# A nanobody at the phenylalanine loop of a YolD-like protein

A phenylalanine on a short loop between two strands was the landmark of this site on the target, a YolD-like family protein from Bacillales. The binder was a nanobody of 118 residues.

Target sequence: MQKSYTRWHGLFVSEHPSPATDEPIIDPQPLLSASERRDIHEMLAIAFERKCPVFIQSWQDRHFHYHRGTIRQIDEEQEILIYLDPFGEWPLSLNTITSVHMLE

Starting nanobody: QVQLVEYGGGSVQAGGYLRLSCVASGSVHSIGPMGWYRQAPGKERELVASITREGYTNYADSVKGRFTISRDNAKNTVYLQMNSLKPEDTAVYYCAALVYSIGRTIYWGQGTQVTVSS

Co-folded model of the target and the binder:
Amino acid sequence: MQKSYTRWHGLFVSEHPSPATDEPIIDPQPLLSASERRDIHEMLAIAFERKCPVFIQSWQDRHFHYHRGTIRQIDEEQEILIYLDPFGEWPLSLNTITSVHMLE
Amino acid sequence: QVQLVEYGGGSVQAGGYLRLSCVASGSVHSIGPMGWYRQAPGKERELVASITREGYTNYADSVKGRFTISRDNAKNTVYLQMNSLKPEDTAVYYCAALVYSIGRTIYWGQGTQVTVSS
Repeated sequence: MQKSYTRWHGLFVSEHPSPATDEPIIDPQPLLSASERRDIHEMLAIAFERKCPVFIQSWQDRHFHYHRGTIRQIDEEQEILIYLDPFGEWPLSLNTITSVHMLE
Repeated sequence: QVQLVEYGGGSVQAGGYLRLSCVASGSVHSIGPMGWYRQAPGKERELVASITREGYTNYADSVKGRFTISRDNAKNTVYLQMNSLKPEDTAVYYCAALVYSIGRTIYWGQGTQVTVSS
């Protein structure tokens, strides 16, 4: 049985909701291990090689963002990828990516 | 589920301007890029401009320098400022949004008519 000492640790979260105000919605920033980051990069490379569509979660500006499309380019030197969806080709910083899932 | 409502269409003379807006409601946290397509009679629907939640933009070549897309994520609203309008811009303009959803990934507004007369 695995202990989880970090379940209550390291969250940056507003904990004081005001009952009559528009409280900003903030997602807690995930903490990723070096191993998890390597796994993400490997999966992105596989999806790029196979031309497999991906669903990507990223964290930026205190929120999760979602990206769905086909990877067109991975630039390890600039630490970005370019993905295509029906609305265009878009850059995404590799260091903001928190999970990736191949669709298929 | 997402609903998109367009505002701001109408008729102007060539050289004029219009500003379109599109307000999203429903499951808005799932919205990624938003944008505008248009369809003139007898033509295929074409992408005019799009913008990601992060602020990256894409424009059709025919509107670059004349149209500006912008987005207010807090209001779930996308805007299209259309300057230096030409008769060739006459079309029904549709707001569109891409969302993560099983079964449907693109949502459309009902469209708003833009008419540019000589």

Every structure and outcome here was computed, and none was confirmed by experiment. Numbering runs sequentially along each chain, not by an antibody scheme, and residues belong to the binder unless marked as the target's.

At the start, target Phe87 was surrounded by Tyr37 and Leu47 of the framework and by Pro33, Ser50, Ala96, Leu98 and Ile106 of the binding loops (CDRs). CDR2 also covered target Trp90. Each variant was built on the running best and compared with it.

## Around target Phe87 and Trp90

As I read the prediction, p.Met34Leu with p.Ser50Ile was a large loss for binding, and the starting design stayed. Met34 had only grazed target Phe87, whereas Ser50 had hydrogen-bonded to its backbone. The variant could not be placed reliably, but isoleucine offers no hydroxyl for that bond, a plausible cost.

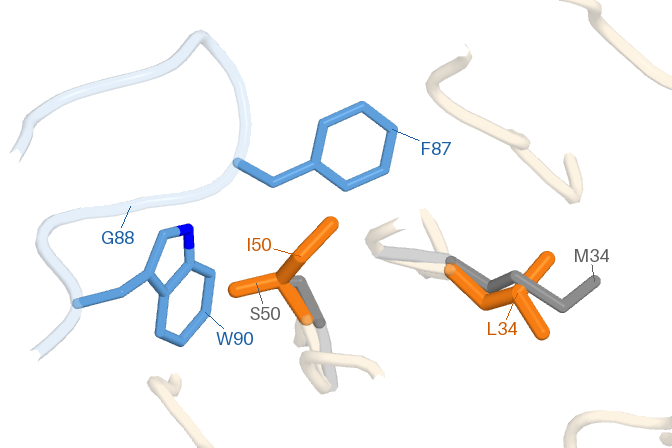
The p.Ser50Ile and p.Met34Leu mutations, overlaid on the earlier pose, with old side chains gray, new ones orange, and target Phe87, Gly88 and Trp90 blue. Here and below, any dashes link polar atoms that lie close in one sampled model; the text goes by what most predictions agree on, which may be fewer bonds.

In models of the complex, the variant with p.Ser50Asn and p.Ile106Phe bound far less favorably than the running best and was dropped. Both original residues had touched target Phe87, and both replacements were larger. Crowding was possible, though no dependable pose emerged to show it.

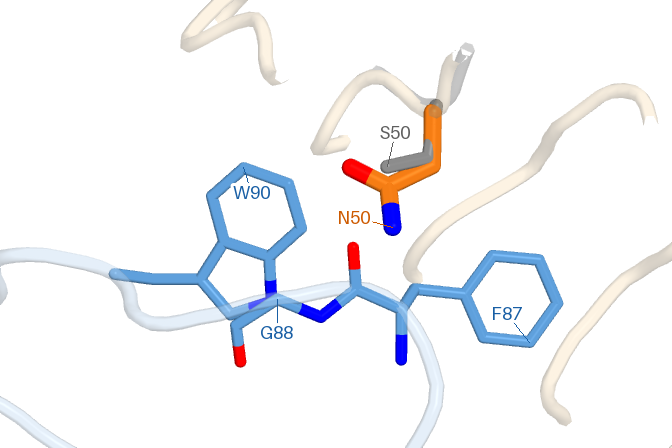
The p.Ser50Asn mutation, overlaid on the earlier pose beside target Phe87, Gly88 and Trp90.

Next came p.Thr52Gln, p.Glu54Leu and p.Arg104Leu, and the resulting binder was predicted to be tighter than the running best. Gln52 kept the contact with target Trp90 and added a hydrogen bond to target Tyr83. Leu54 gave up a hydrogen bond to target His65 but lay against both it and target Gln60. Arg104 had lacked a stable partner, whereas Leu104 met target Arg68 and Pro86, perhaps because like charges no longer repelled. Elsewhere, Tyr100 left target Phe55 and hydrogen-bonded to target Asp85. All three mutations were carried forward.

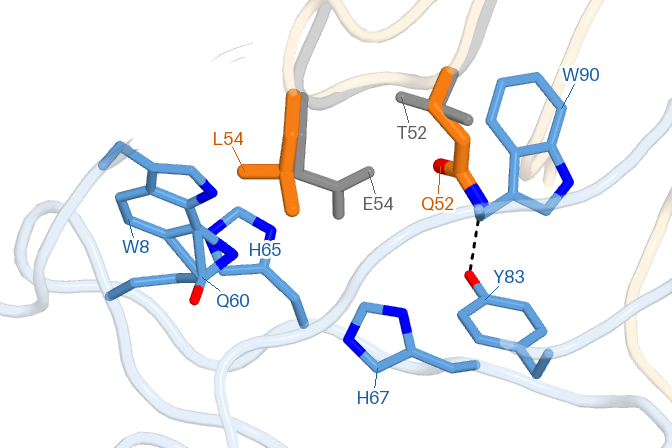
The p.Glu54Leu and p.Thr52Gln mutations near target Gln60, His65, Tyr83 and Trp90, with the old binder overlaid on the new pose.

The change was p.Ser50Thr with p.Val99Ile, and the modelled hold on the target became tighter. Thr50 preserved serine's hydrogen bond, and its extra methyl may have filled space beside target Phe87 and Trp90. Position 99 made no lasting target contact with either side chain, but neighboring Tyr100 gained packing against target Phe55 and Asp85, and its backbone bonded to target Arg68. Either mutation could have helped, and both were kept.

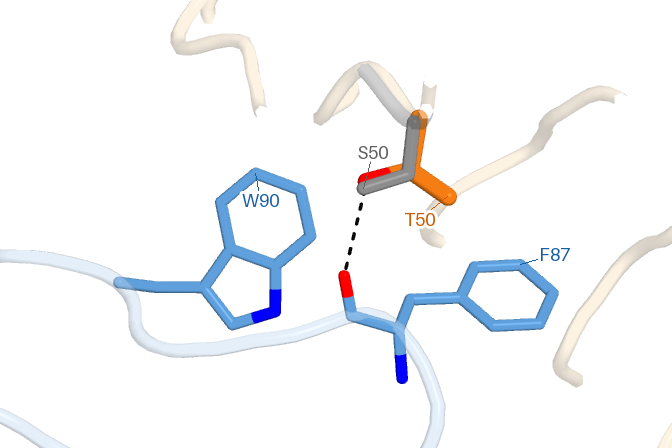
The p.Ser50Thr mutation beside target Phe87 and Trp90.

For the variant with p.Pro33Gln, p.Gln52Trp and p.Ser101Arg, the computed verdict was a severely impaired binder, and it was discarded. Pro33 had rested against target Phe87 and Trp90, Gln52 had bonded to target Tyr83, and Ser101 had been peripheral. Larger side chains may have overfilled the space around those rings, but no trustworthy pose was available.

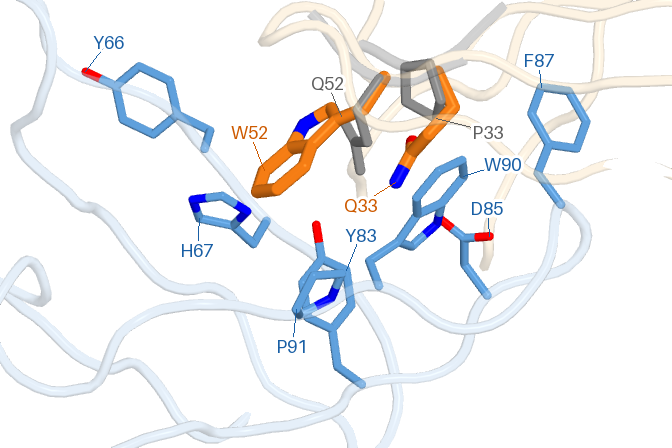
The p.Pro33Gln and p.Gln52Trp mutations, overlaid on the earlier pose near target Tyr83, Phe87 and Trp90.

To my eye, p.Met34Tyr, p.Ile51Asn and p.Gln52Ile amounted to a large predicted loss, and none was retained. The binder found no convincing position. Ile52 could not reproduce glutamine's bond to target Tyr83. Residues 34 and 51 had hardly met the target and usually face a nanobody's core, so a disturbed fold was another possibility.

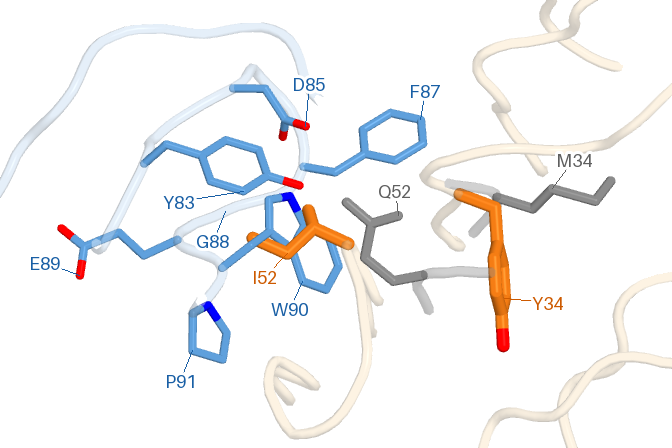
The p.Gln52Ile and p.Met34Tyr mutations, overlaid on the earlier pose near target Tyr83, Phe87 and Trp90.

In the modelled complex, the variant with p.Gln52Asn and p.Tyr56Phe bound more favorably and became the running best. The shorter Asn52 still touched target Trp90 but lost the bond to target Tyr83, which therefore seemed dispensable. Phe56 lay on target Trp90 and Pro91 as tyrosine had, while Asn58 moved its packing from target Trp90 to target Gly88. A ring without a hydroxyl may have suited this nonpolar patch, though the contacts did not clearly explain the gain.

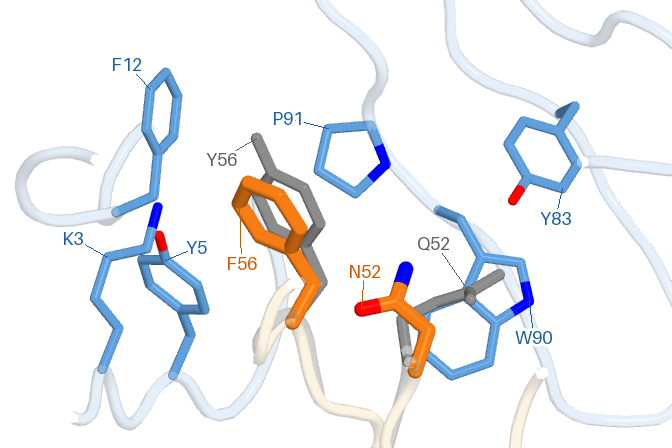
The p.Tyr56Phe and p.Gln52Asn mutations near target Tyr83, Trp90 and Pro91, with the old binder overlaid on the new pose.

## Along the target strand from His65 to Arg68

With p.Leu54Tyr and p.Ile106Leu under evaluation, the binder came out looser in prediction, and the pair was set aside. Tyr54 kept leucine's contacts and added a hydrogen bond to target His65. Leu106 held on to target Phe87 but lost target Pro86. Isoleucine's branching may have fitted the loop better, or tyrosine may have carried a cost despite its new bond.

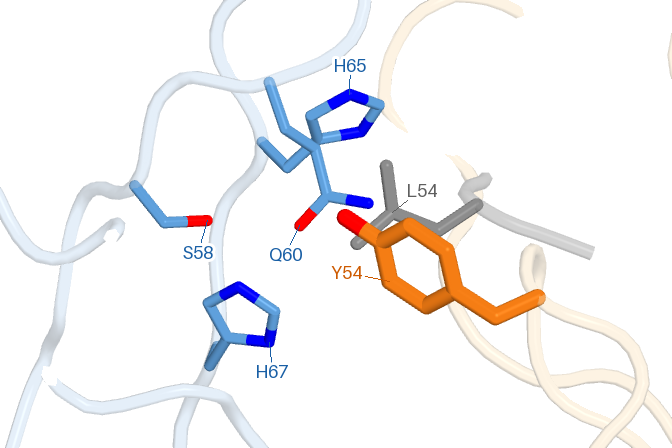
The p.Leu54Tyr mutation beside target Gln60, His65 and His67.

The changes were p.Arg53Gln, p.Leu98Arg and p.Tyr100Ile, and the predicted hold loosened, so none was adopted. Gln53 gained a hydrogen bond to the backbone of target Tyr66, and Arg98 exchanged target Asp85 for target Pro86. Ile100 lost tyrosine's bonds to target Asp85 and Arg68. Those losses, or a charge placed against target Phe87, could have outweighed the new bond.

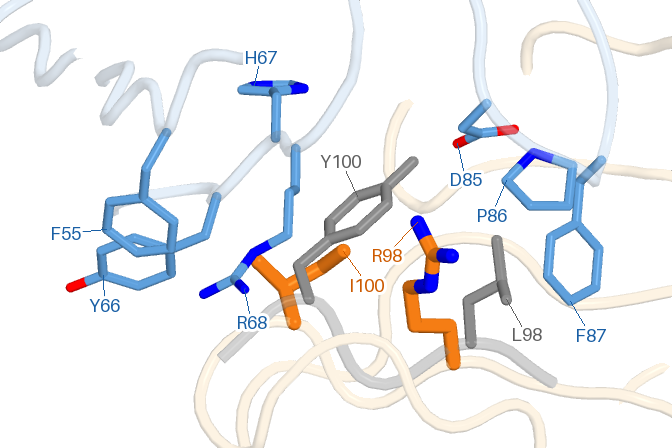
The p.Tyr100Ile and p.Leu98Arg mutations among target Tyr66, Arg68, Asp85 and Phe87.

The verdict on p.Thr50Ser with p.Tyr100Arg was a binder predicted to be impaired, and the running best stood. Ser50 made the same contacts as threonine. Tyr100 had spanned target Tyr66, His67, Arg68 and Asp85, but Arg100 reached only the first of these. Arginine formed no salt bridge with target Asp85, perhaps because target Arg68 repelled it.

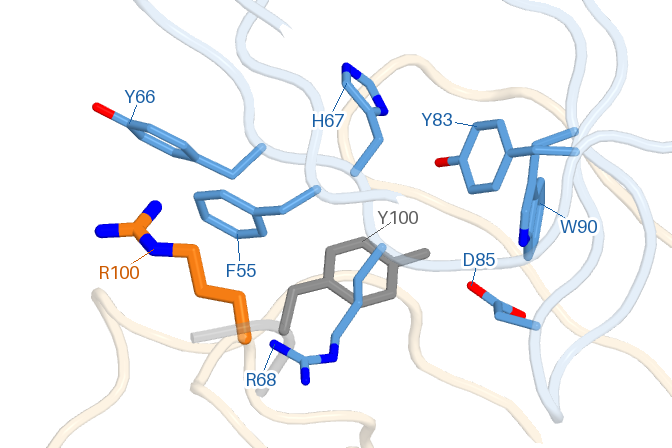
The p.Tyr100Arg mutation beside target Tyr66, His67, Arg68 and Asp85.

As I saw it, p.Asn52Thr with p.Leu104Ala was a large loss for computed binding, and both were rejected. Thr52 still touched target Trp90, while Ala104 kept target Arg68 but no longer reached target Pro86. The binder shifted, separating Pro33 from target Trp90 and breaking the bond from Asn58 to the backbone of target Glu89. Leucine's bulk may have braced the pose, although its effect was not isolated.

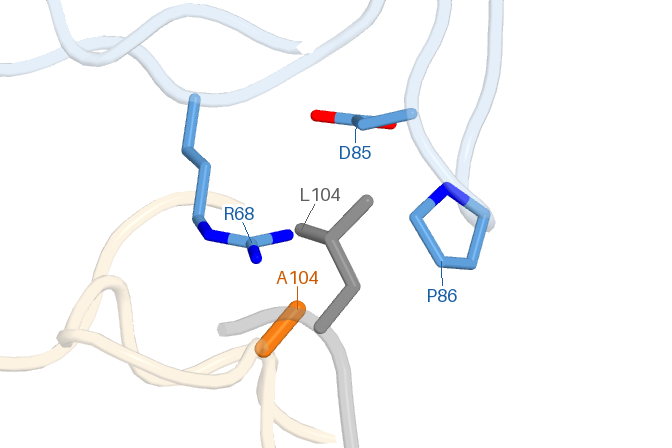
The p.Leu104Ala mutation near target Arg68, Asp85 and Pro86.

## The CDR2 face and its neighbors

Modelled with the target, the variant carrying p.Leu54Gly and p.Phe56Tyr bound less favorably and was not kept. Glycine, having no side chain, gave up leucine's packing on target Gln60 and His65. Tyr56 touched the same residues as phenylalanine, so position 54 was the visible loss, though the restored hydroxyl could also have mattered.

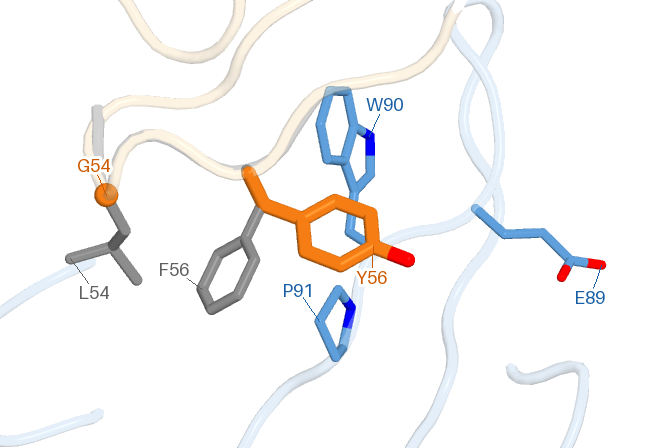
The p.Phe56Tyr and p.Leu54Gly mutations with target Glu89, Trp90 and Pro91, the old binder overlaid on the new pose.

The next pair was p.Asn52Met and p.Ile102Glu, which gave a binder expected to be looser than the running best and went no further. Met52 retained the contact with target Trp90, and Glu102 lost isoleucine's glancing contact with target Arg68 without forming a salt bridge. Tyr100 even gained a hydrogen bond to target Tyr83, so the contacts left this result unexplained.

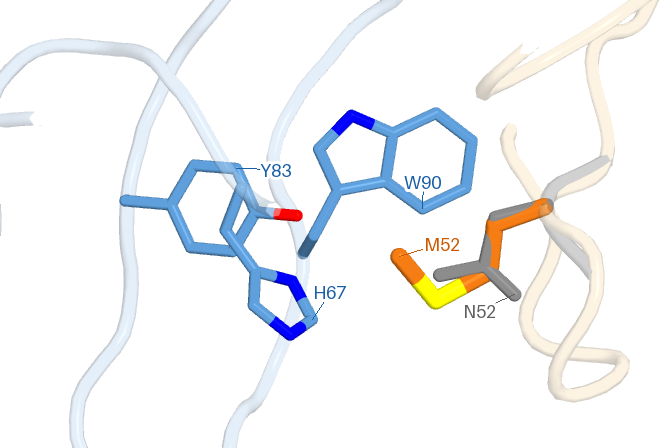
The p.Asn52Met mutation near target His67, Tyr83 and Trp90, with the old binder overlaid on the new pose.

The change was p.Asn58Asp with p.Tyr100Phe, and the computed hold was far looser, so the pair was abandoned. Asn58 had hydrogen-bonded to the backbone of target Phe87 and Glu89, and Tyr100 to target Asp85. Both mutations preserved shape but removed a hydrogen-bond donor, and aspartate added negative charge near an acidic stretch of the target. Either could have been costly, and no reliable pose helped to distinguish them.

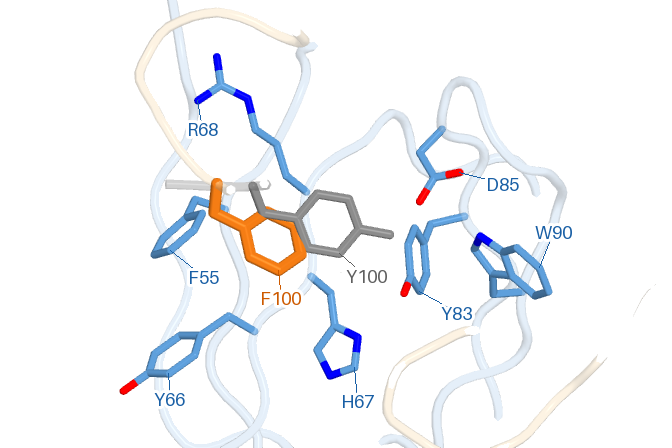
The p.Tyr100Phe mutation among target Tyr66, Arg68, Tyr83 and Asp85.

For p.Thr50Ser with p.Phe56Tyr, the predicted verdict was an impaired binder, leaving the running best unchanged. Both mutations restored starting residues and kept their contacts with target Phe87, Trp90 and Pro91, yet the binder moved. Fine differences of fit apparently mattered at one or both positions.

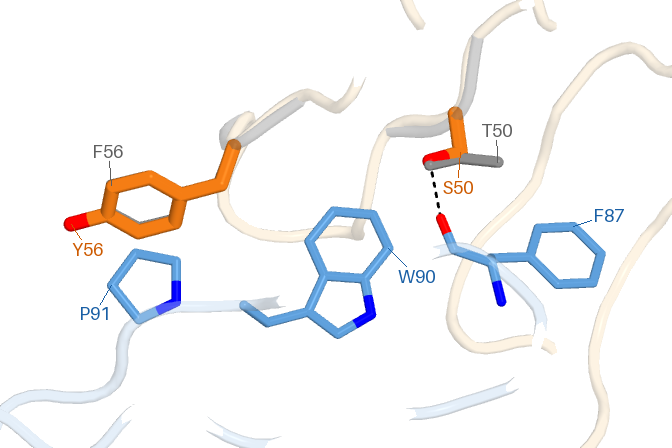
The p.Thr50Ser and p.Phe56Tyr mutations near target Phe87, Trp90 and Pro91, with the old binder overlaid on the new pose.

## CDR3 beside target Asp85

I took p.Gly55Glu, p.Leu98Ile and p.Gly103Glu together as a loss for predicted binding, and they were left behind. Neither glutamate gained a contact. Ile98 stayed on target Phe87 but traded target Asp85 for target Pro86, and Tyr100 also stopped packing against that aspartate. Branching nearer the backbone may have unsettled this corner, as might the loss of flexible glycines.

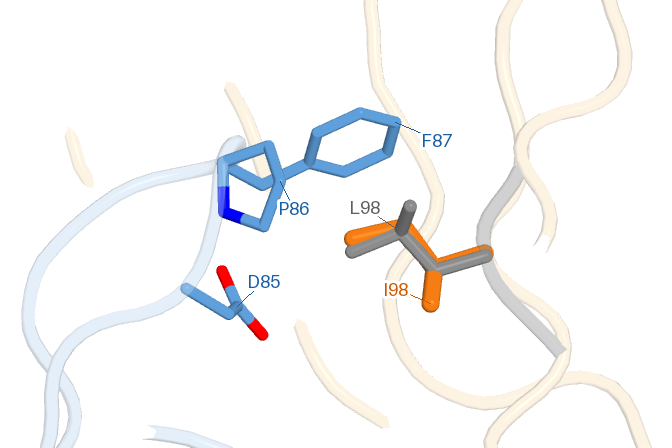
The p.Leu98Ile mutation beside target Asp85, Pro86 and Phe87.

In the computed complex, the variant with p.Leu98Trp and p.Gly103Ser bound less favorably and was not carried forward. Trp98 added target Arg68 and Pro86 to leucine's contacts, while Ser103 had no consistent partner. However, the pose changed: Leu47 left target Phe87, and Tyr100 lost packing on target His67 and Asp85. The large ring seemed to gain contacts at other residues' expense.

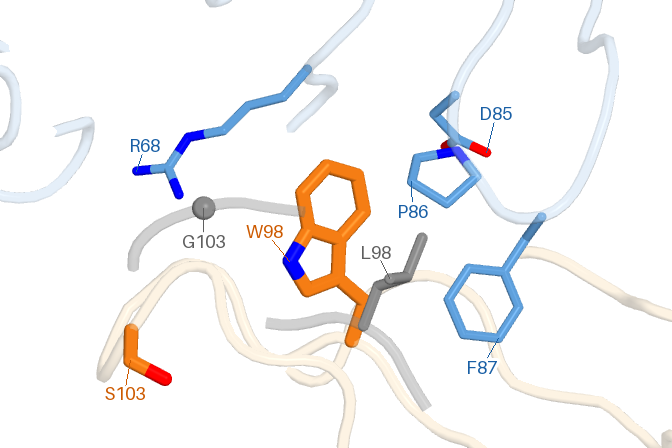
The p.Leu98Trp and p.Gly103Ser mutations near target Arg68, Asp85, Pro86 and Phe87, with the old binder overlaid on the new pose.

## The interface as a whole

The best design overall carried p.Ser50Thr, p.Thr52Asn, p.Glu54Leu, p.Tyr56Phe, p.Val99Ile and p.Arg104Leu. It was predicted to bind far better than the start, and its interface was modelled with confidence.

Final nanobody: QVQLVEYGGGSVQAGGYLRLSCVASGSVHSIGPMGWYRQAPGKERELVATINRLGFTNYADSVKGRFTISRDNAKNTVYLQMNSLKPEDTAVYYCAALIYSIGLTIYWGQGTQVTVSS

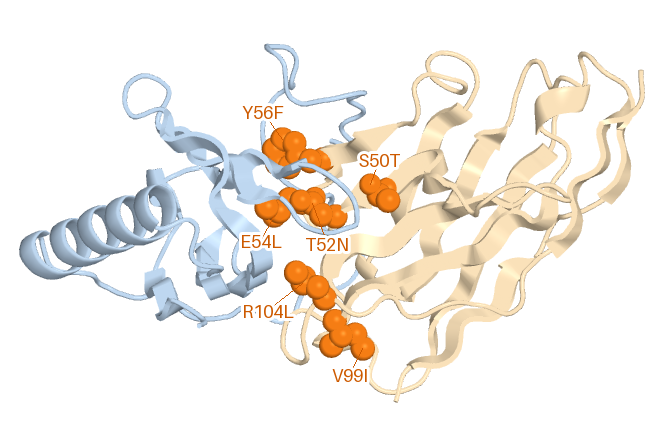
The whole final complex, with the target pale blue, the binder pale orange, and side chains that differ from the start as orange spheres.

The predictions favored a snug, mostly nonpolar pocket for target Phe87, formed by Pro33, Tyr37, Leu47, Thr50, Ala96, Leu98 and Ile106, with Tyr37, Thr50 and Asn58 hydrogen-bonding to the target's backbone. Beside target Trp90, they favored a small hydroxyl-bearing residue at 50, a compact amide at 52 and phenylalanine at 56. Along the target strand, they favored leucines at 54 and 104, and a tyrosine at 100 that could both pack and bond to target Asp85.

They disfavored variants that crowded the pocket, trimmed away those leucines, introduced charge at 58, 98 or 100, or removed the hydrogen-bond donors at 58 and 100. Because mutations always came in groups, each preference for a single position remained an inference.